Side-chain swaps in a minibinder against a Clostridium beijerinckii 3D domain-containing protein

The target is a 3D domain-containing protein from Clostridium beijerinckii, possibly just one domain of it: MTKKKEAEEKEQEKSVTPEWKDFILTFYTSLDSENSSAGPVTCQNKPLTPGGVANNVIPLNTQIYLDGYGQVTVNDKGSDKYFGVDNRLDVFVQREPGEDDHDYFRRVNSYGVQRVRGYIVK

The starting design is a helical minibinder of 77 residues: SLVDLIMAIDDEEELADFLYQILEKHERDDEFRALIQAAIAAHKAGDEAEFERIAKEIEEFHLKNSRAGYRYERENQ

Predicted structure:
């Protein structure tokens, strides 16, 4: 009875508990210095939006919960060198009202590289 | 542009802090670190032409190795 109960609790926890994994986050802006001549658009030519992230391996439109950031959506792709793995995301950060280019770049650059727990939302 | 931001920084400590923050995003890549170190040295030496040349290499590396890199390579065949 004790072993069966422990197995059921473990199975129930697994089926309810999402599969948490470690993500590596970098952050980018809509500035020309961080975008191609196509401008600040996604790989599907849609506007950059808050909650959008770039990754080349996770399917487009996949939703990911990131501890401390909430839910994000994979809507873009980046350099295969850094984003050709399933745990590195480039997070779009929107310009603040009245923020000039210098302050915008420096603010987002200061976020650095962050390591957070998250899971793919099913 | 990133070149404009780099060229506008006069203070050595501020310049180093700015460039090393970018380096962190590139997993402290050795090639990029060498570019940053060369830029700081050129700035210290007062070699404006060399400083600007390296700042352009830093911008290109950042662009190619970031989110924008997906499209950048397609535009610069």
């Amino acid at each position: 009875m004790t072993k069966k109960k422990e197995a059921e609790e473990k199975e129930q926890e697994k089926s309810v508990t999402p599969e948490w994994k470690d993500f590596i986050l970098t952050f980018y802006t809509s500035l020309d210095s961080e975008n191609s001549s196509a401008g600040p658009v996604t790989c599907q030519n849609k506007p950059l939006t808050p909650g959008g992230v770039a990754n080349n391996v996770i399917p487009l439109n996949t939703q990911i919960y990131l501890d401390g950031y909430g839910q994000v959506t994979v809507n873009d792709k980046g350099s295969d060198k850094y984003f050709g793995v399933d745990n590195r995301l480039d997070v779009f950060v929107q310009r603040e009202p009245g923020e000039d280019d210098h302050d915008y770049f420096r603010r987002v650059n200061s976020y650095g590289v962050q390591r957070v727990r998250g899971y793919i939302v099913k | 542009s990133l070149v404009d931001l780099i060229m506008a920084i006069d203070d050595e400590e501020e310049l180093a802090d700015f460039l090393y923050q970018i380096l962190e995003k590139h997993e402290r890549d050795d090639e990029f670190r060498a570019l940053i170190q060369a830029a700081i040295a050129a700035h210290k030496a007062g070699d404006e032409a060399e400083f600007e040349r390296i700042a352009k290499e830093i911008e290109e590396f950042h662009l190619k190795n970031s989110r924008a890199g997906y499209r950048y390579e397609r535009e610069n065949q």

All structures and binding effects here are computed predictions, and none has been measured.

The binder's first two helices lay Leu2, Leu5, Phe18 and Ile22 against Phe105, on a target helix that also carries His102, Arg106 and Asn109. From the binder's fifth helix, Arg67 reaches among target Tyr28, Ala54, Asp76 and Asp90, while its neighbors Tyr70, Arg71 and Glu75 meet target loops. Binder Lys64 and Ser66 use their backbones to hydrogen-bond to target Ser79.

Trial 1 swaps leucine 2 to threonine and arginine 67 to isoleucine. For this variant, predicted binding deteriorates. Binder Leu2 rests on target Phe105, and Arg67 pairs with target Asp76 and hydrogen-bonds to Asn35 and the Val41 backbone. The variant cannot be placed reliably, so its contacts are unknown. Losing a positive charge in an acidic site is a plausible cause, but the swaps are not separated. Neither is kept.

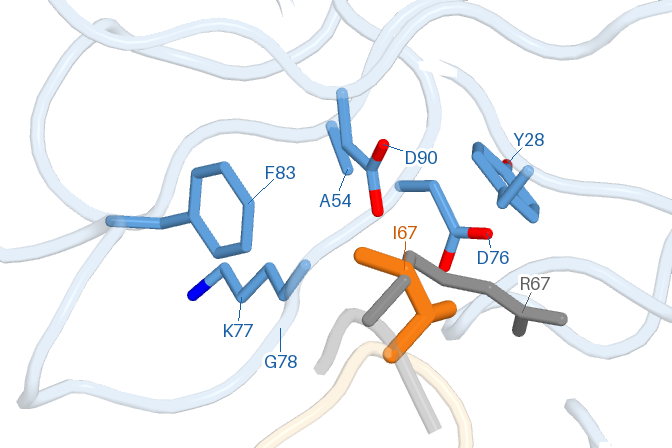
Arginine 67 to isoleucine near target Tyr28, Asp76 and Asp90, with the old side chain gray, the new one orange and target residues blue. In every panel, a dashed line is a polar contact in that particular model; the description keeps to bonds found in a majority of the models.

Trial 2 swaps isoleucine 22 to threonine in the second helix. With this built in, the target is expected to find the binder a largely unchanged partner. Nonpolar contact with target Phe105 gives way to a hydrogen bond with Asn109, perhaps an even trade. The binder keeps Ile22.

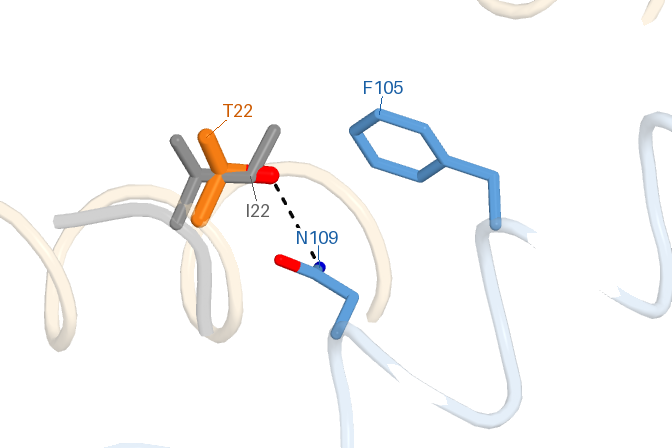
Isoleucine 22 to threonine beside target Phe105 and Asn109.

Trial 3 swaps glutamate 27 to alanine in the loop after that helix. Versus the best design so far, it is predicted to bind about equally well. Glutamate lies against target Tyr82 and forms a salt bridge with Arg88, whereas alanine only grazes Tyr82. The bridge seems to add little, and the swap is set aside.

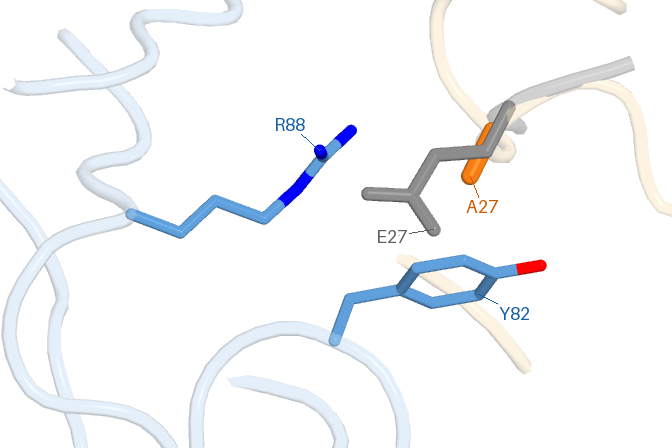
Glutamate 27 to alanine beside target Tyr82 and Arg88.

Trial 4 swaps glutamine 21 to isoleucine in the second helix. For this variant, modelled binding improves. Glutamine hydrogen-bonds to target Asn109, while isoleucine sits against both Arg106 and Asn109. Nearby, binder Phe18 moves from target Arg106 to His102, and binder Leu2 and Leu5 reach target Ser33 and Asp101 respectively, though some contact with target Tyr82 and Arg88 is lost. A branched hydrocarbon may cover the arginine's carbon stem better than an amide that must shed water. This becomes the best design so far.

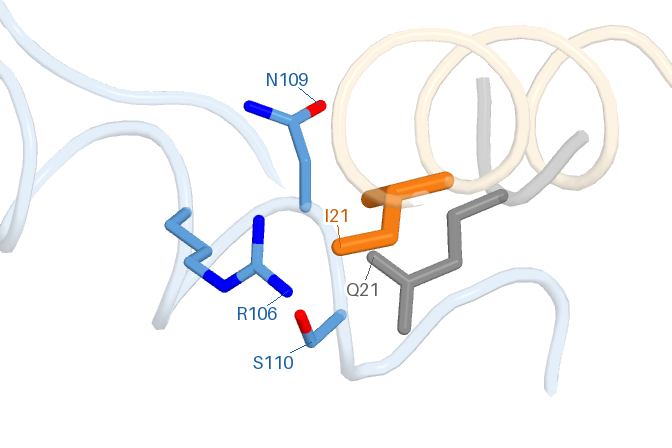
Glutamine 21 to isoleucine with target Arg106, Asn109 and Ser110.

Trial 5 swaps glutamate 24 to aspartate and aspartate 29 to glutamate. With both in place, the target is predicted to hold the binder much as before. Either acid at position 24 only brushes target Val113. The longer acid at loop position 29 retains the salt bridge to target Lys81 and adds a hydrogen bond to Tyr82, while binder His62 loses packing against target Glu34. Preserving the charges may explain the level result. Neither swap is retained.

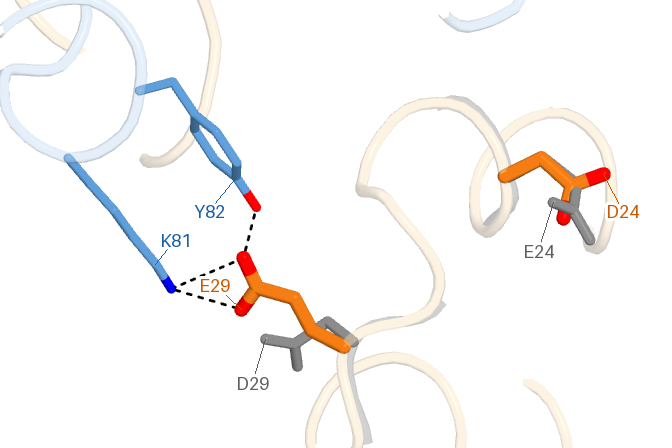
Aspartate 29 to glutamate and glutamate 24 to aspartate, with target Lys81 and Tyr82.

Trial 6 swaps phenylalanine 18 to leucine in the second helix. Against the best design so far, computed binding is about equal. The smaller side chain gives up target His102 but still meets Phe105, and some surrounding packing goes, including binder Ile21 against target Arg106. A nonpolar group appears sufficient here without a ring. Phe18 stays in the binder.

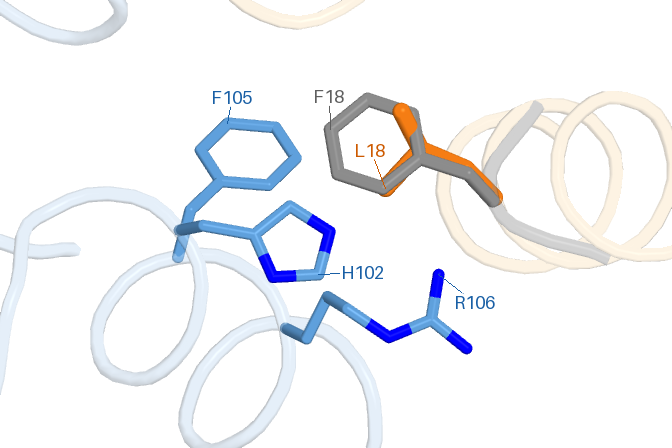
Phenylalanine 18 to leucine with target His102, Phe105 and Arg106.

Trial 7 swaps tyrosine 70 to phenylalanine in the fifth helix. For this variant, predicted binding persists essentially unchanged. Both rings lie on target Cys43, Lys77 and Gly78, suggesting that the hydroxyl is dispensable. Target Lys81 trades its salt bridge with binder Asp29 for a hydrogen bond with binder Asn65. The tyrosine remains.

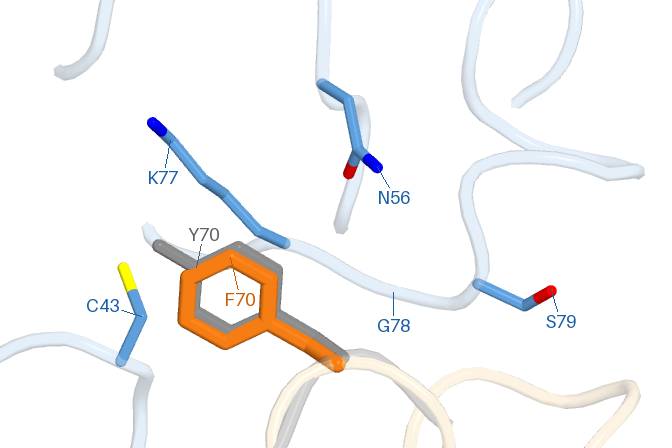
Tyrosine 70 to phenylalanine near target Cys43, Lys77 and Gly78.

Trial 8 swaps aspartate 17 to glutamate in the second helix. The target is expected to find this an equivalent partner. Aspartate hardly reaches target Arg106, while glutamate lies along it and forms a salt bridge. The cost of ordering a flexible, well-hydrated side chain may cancel that attraction. The swap is not carried forward.

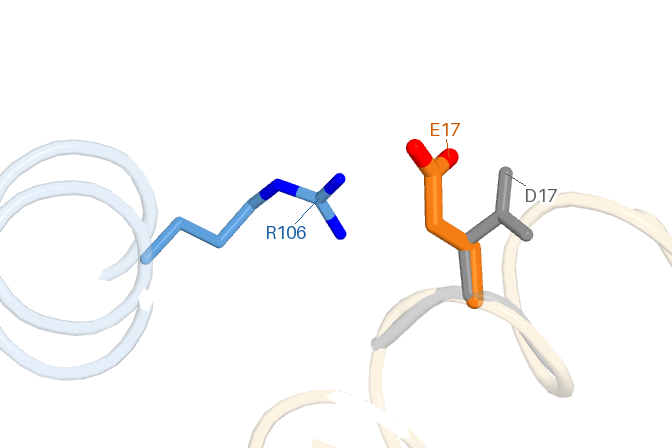
Aspartate 17 to glutamate beside target Arg106.

Trial 9 swaps phenylalanine 32 to leucine in the third helix. Versus the best design so far, it is predicted to bind better. Neither residue has a lasting contact with the target. Elsewhere, binder His62 gains packing on target Phe105, binder Lys25 shifts its packing from target Thr26 to Asn109, and binder Asp29 loses its bridge to target Lys81. The effect looks indirect, perhaps through how the binder's helices settle together. Leu32 joins Ile21 in the best design so far.

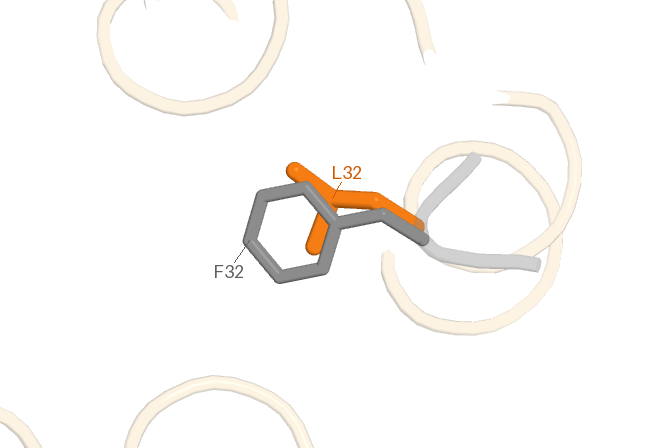
Phenylalanine 32 to leucine, with no target residue close enough to draw.

Trial 10 swaps isoleucine 36 to valine and glutamate 73 to leucine. For this pair, computed binding improves. Position 36, in the third helix, makes no regular target contact with either side chain. In the fifth helix, Glu73 hydrogen-bonds to target Ser79 but sits near the like charge of target Asp80, whereas leucine is neutral and only skims Ser79. Relief of repulsion is plausible, although the valine could also contribute. Both swaps are carried forward.

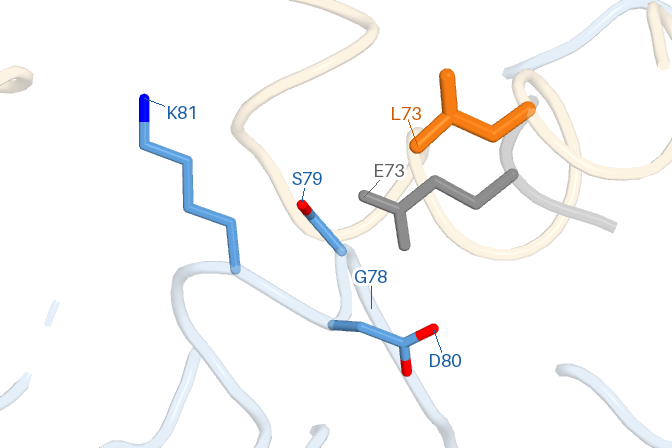
Glutamate 73 to leucine near target Ser79 and Asp80.

Trial 11 swaps alanine 68 to asparagine in the fifth helix. With this engineered in, the target is predicted to find the binder a looser partner. Alanine simply rests on target Asn35, while asparagine hydrogen-bonds to it and to the backbone of Glu34 and Ser36. Among other shifts, binder His62 and Asn65 lose their packing against target Phe105 and Tyr82 respectively. Making room for the amide may disturb the wider fit, and the alanine stays.

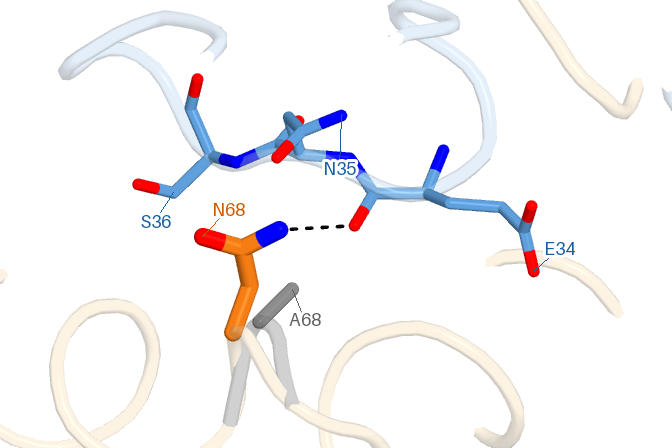
Alanine 68 to asparagine with target Glu34, Asn35 and Ser36.

Trial 12 swaps glutamate 48 to arginine in the fourth helix. Compared with the best design so far, it is modelled to bind about as well. Neither side chain engages the target consistently, which likely explains why reversing the charge matters so little. The swap is dropped.

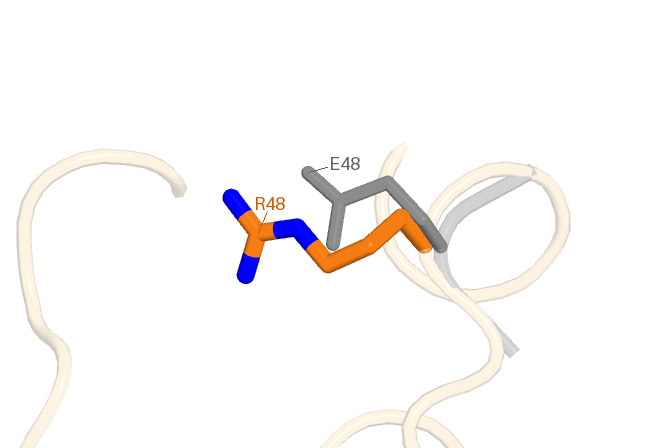
Glutamate 48 to arginine, with no target residue near enough to show.

Trial 13 swaps alanine 68 to glutamine. For this variant, binding is expected to deteriorate. Where alanine meets only target Asn35, glutamine packs against and hydrogen-bonds to both Asn35 and Ser36. Some polar contacts appear elsewhere, but binder Arg67 loses its backbone hydrogen bond to target Asp90, and binder Arg74 its salt bridge to target Asp80. Both amides thus add local bonds yet fare worse, suggesting that this target loop prefers a small neighbor. Alanine is kept again.

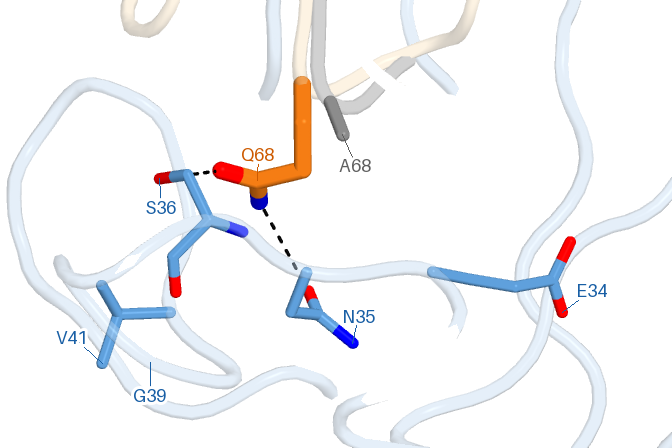
Alanine 68 to glutamine near target Glu34, Asn35 and Ser36.

Trial 14 swaps isoleucine 21 to glutamine, restoring the starting residue. The target is predicted to find this a much looser partner. Glutamine leaves target Arg106 and Asn109 for Ser110. Binder Phe18 slips from target His102 back to Arg106, binder Leu5 leaves target Asp101, and binder Lys25 loses its hydrogen bond to target Asn109. A salt bridge from binder Glu14 to target Arg106 does not compensate. Much of this reverses trial 4, supporting the idea that isoleucine seats the whole patch. It stays.

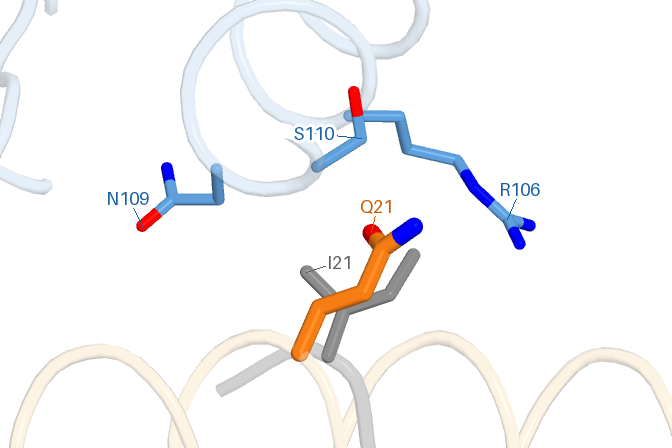
Isoleucine 21 to glutamine with target Arg106, Asn109 and Ser110.

Trial 15 swaps arginine 33 to glutamate in the third helix. Versus the best design so far, predicted binding is about the same. Neither residue keeps in touch with the target, and the bridge from binder Arg74 to target Asp80 disappears at no evident cost. The swap is not adopted.

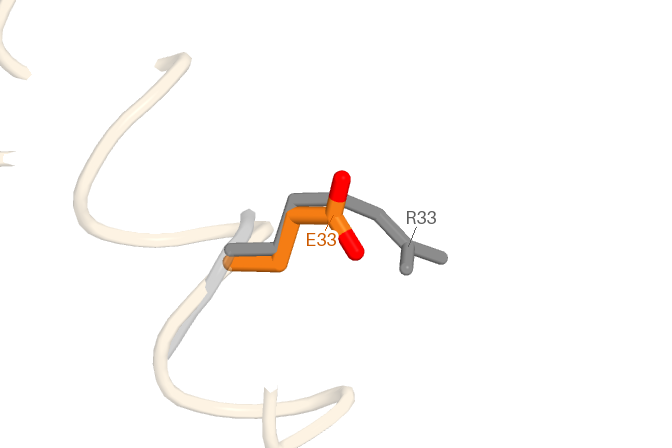
Arginine 33 to glutamate, with no target residue within drawing range.

Trial 16 swaps arginine 74 to lysine in the fifth helix. For this variant, modelled binding holds roughly steady. Lysine keeps the charge but does not sustain the salt bridge to target Asp80, another sign that this pairing is optional. The arginine remains.

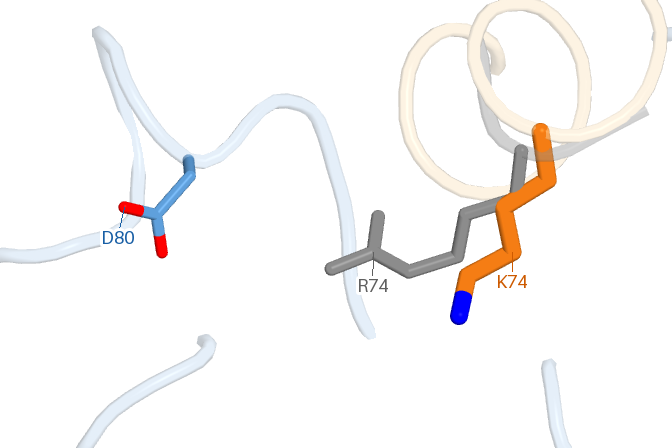
Arginine 74 to lysine beside target Asp80.

Trial 17 swaps leucine 2 to phenylalanine in the first helix. With this change, the target is expected to hold the binder more loosely. Leucine touches target Ser33 and Phe105, whereas the ring keeps only Phe105. Binder His62 also loses packing against target Glu34, and binder Arg74 its bridge to target Asp80. The rigid, bulkier ring may fit this spot less well, and leucine is retained.

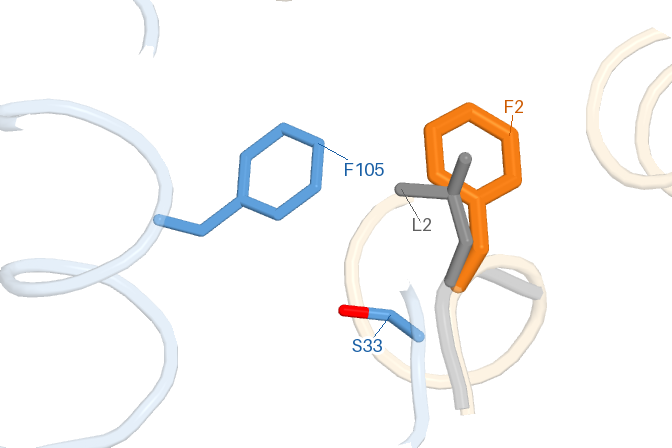
Leucine 2 to phenylalanine with target Ser33 and Phe105.

Trial 18 swaps aspartate 17 to glutamate again, now on the updated binder. Against the best design so far, it is computed to bind about equally well. A glancing contact with target Arg106 once more becomes a salt bridge without clear benefit, so aspartate stays.

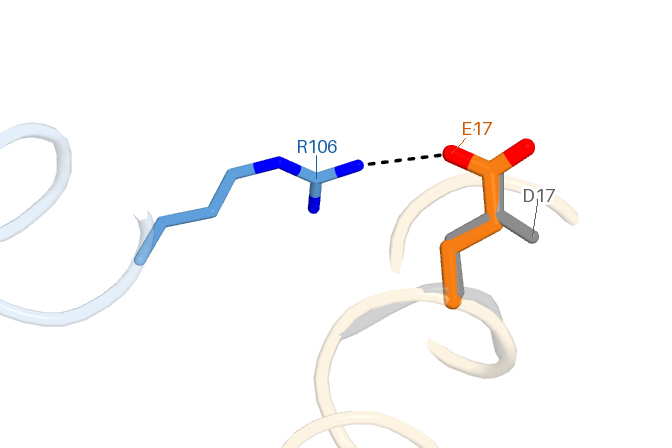
Aspartate 17 to glutamate next to target Arg106.

Trial 19 swaps leucine 2 to lysine and leucine 5 to phenylalanine. For this variant, predicted binding deteriorates sharply. Lysine only brushes target Ser33 and Phe105, where leucine sat closely. The new ring at position 5 keeps target His102 and Phe105 but exchanges Asp101 for Arg106. Binder Phe18, Ile21 and Ile22 lose packing against target His102, Arg106 and Phe105 respectively, although polar contacts form elsewhere. Added charge and bulk seem to unsettle the nonpolar cluster, but neither swap can be blamed alone. Both are discarded.

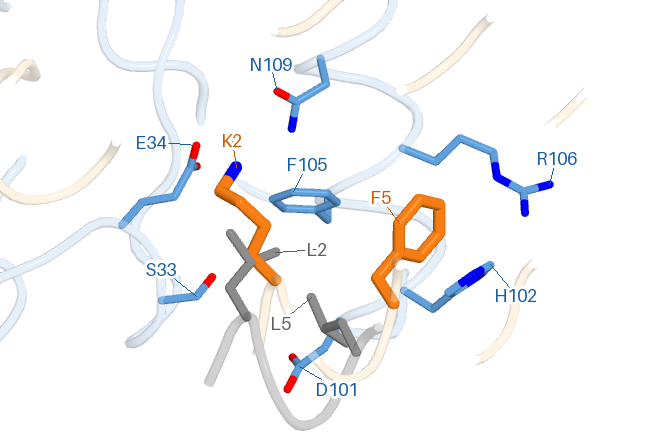
Leucine 2 to lysine and leucine 5 to phenylalanine near target Ser33, Asp101, His102, Phe105 and Arg106.

The best design overall carries glutamine 21 to isoleucine, phenylalanine 32 to leucine, isoleucine 36 to valine and glutamate 73 to leucine. It is predicted to bind far better than the start, with a confidently modelled interface.

Its sequence is: SLVDLIMAIDDEEELADFLYIILEKHERDDELRALVQAAIAAHKAGDEAEFERIAKEIEEFHLKNSRAGYRYLRENQ

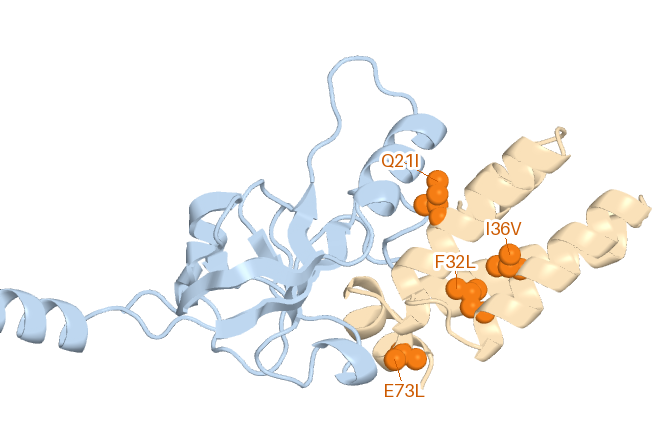
The whole final complex, with the target pale blue, the binder pale orange and side chains that differ from the start as orange spheres.

The predictions favor a closely fitted nonpolar patch against the target helix bearing Phe105, built from binder Leu2, Leu5, Phe18, Ile21 and Ile22. The clearest preference is isoleucine over glutamine at position 21, against target Arg106 and Asn109. Leucine fares best of the residues tried at position 2, while position 18 tolerates leucine and position 22 threonine.

Along the target's loops, the favored design has a small alanine at binder position 68 and an aromatic ring at 70. It keeps arginine at 67 beside target Asp76 and Asp90, though that residue, like binder Leu5, is never varied alone. Neutral leucine at 73, near target Asp80, is favored together with valine at 36, and leucine at 32 helps without steady target contact.

The predictions argue against amides at binder positions 21 and 68, phenylalanine at 2, and combined charge and bulk at 2 and 5. Making or breaking salt bridges from positions 17, 27 and 74 changes little, so they favor preserving the fit around target Phe105 and Asn35 over adding polar contacts.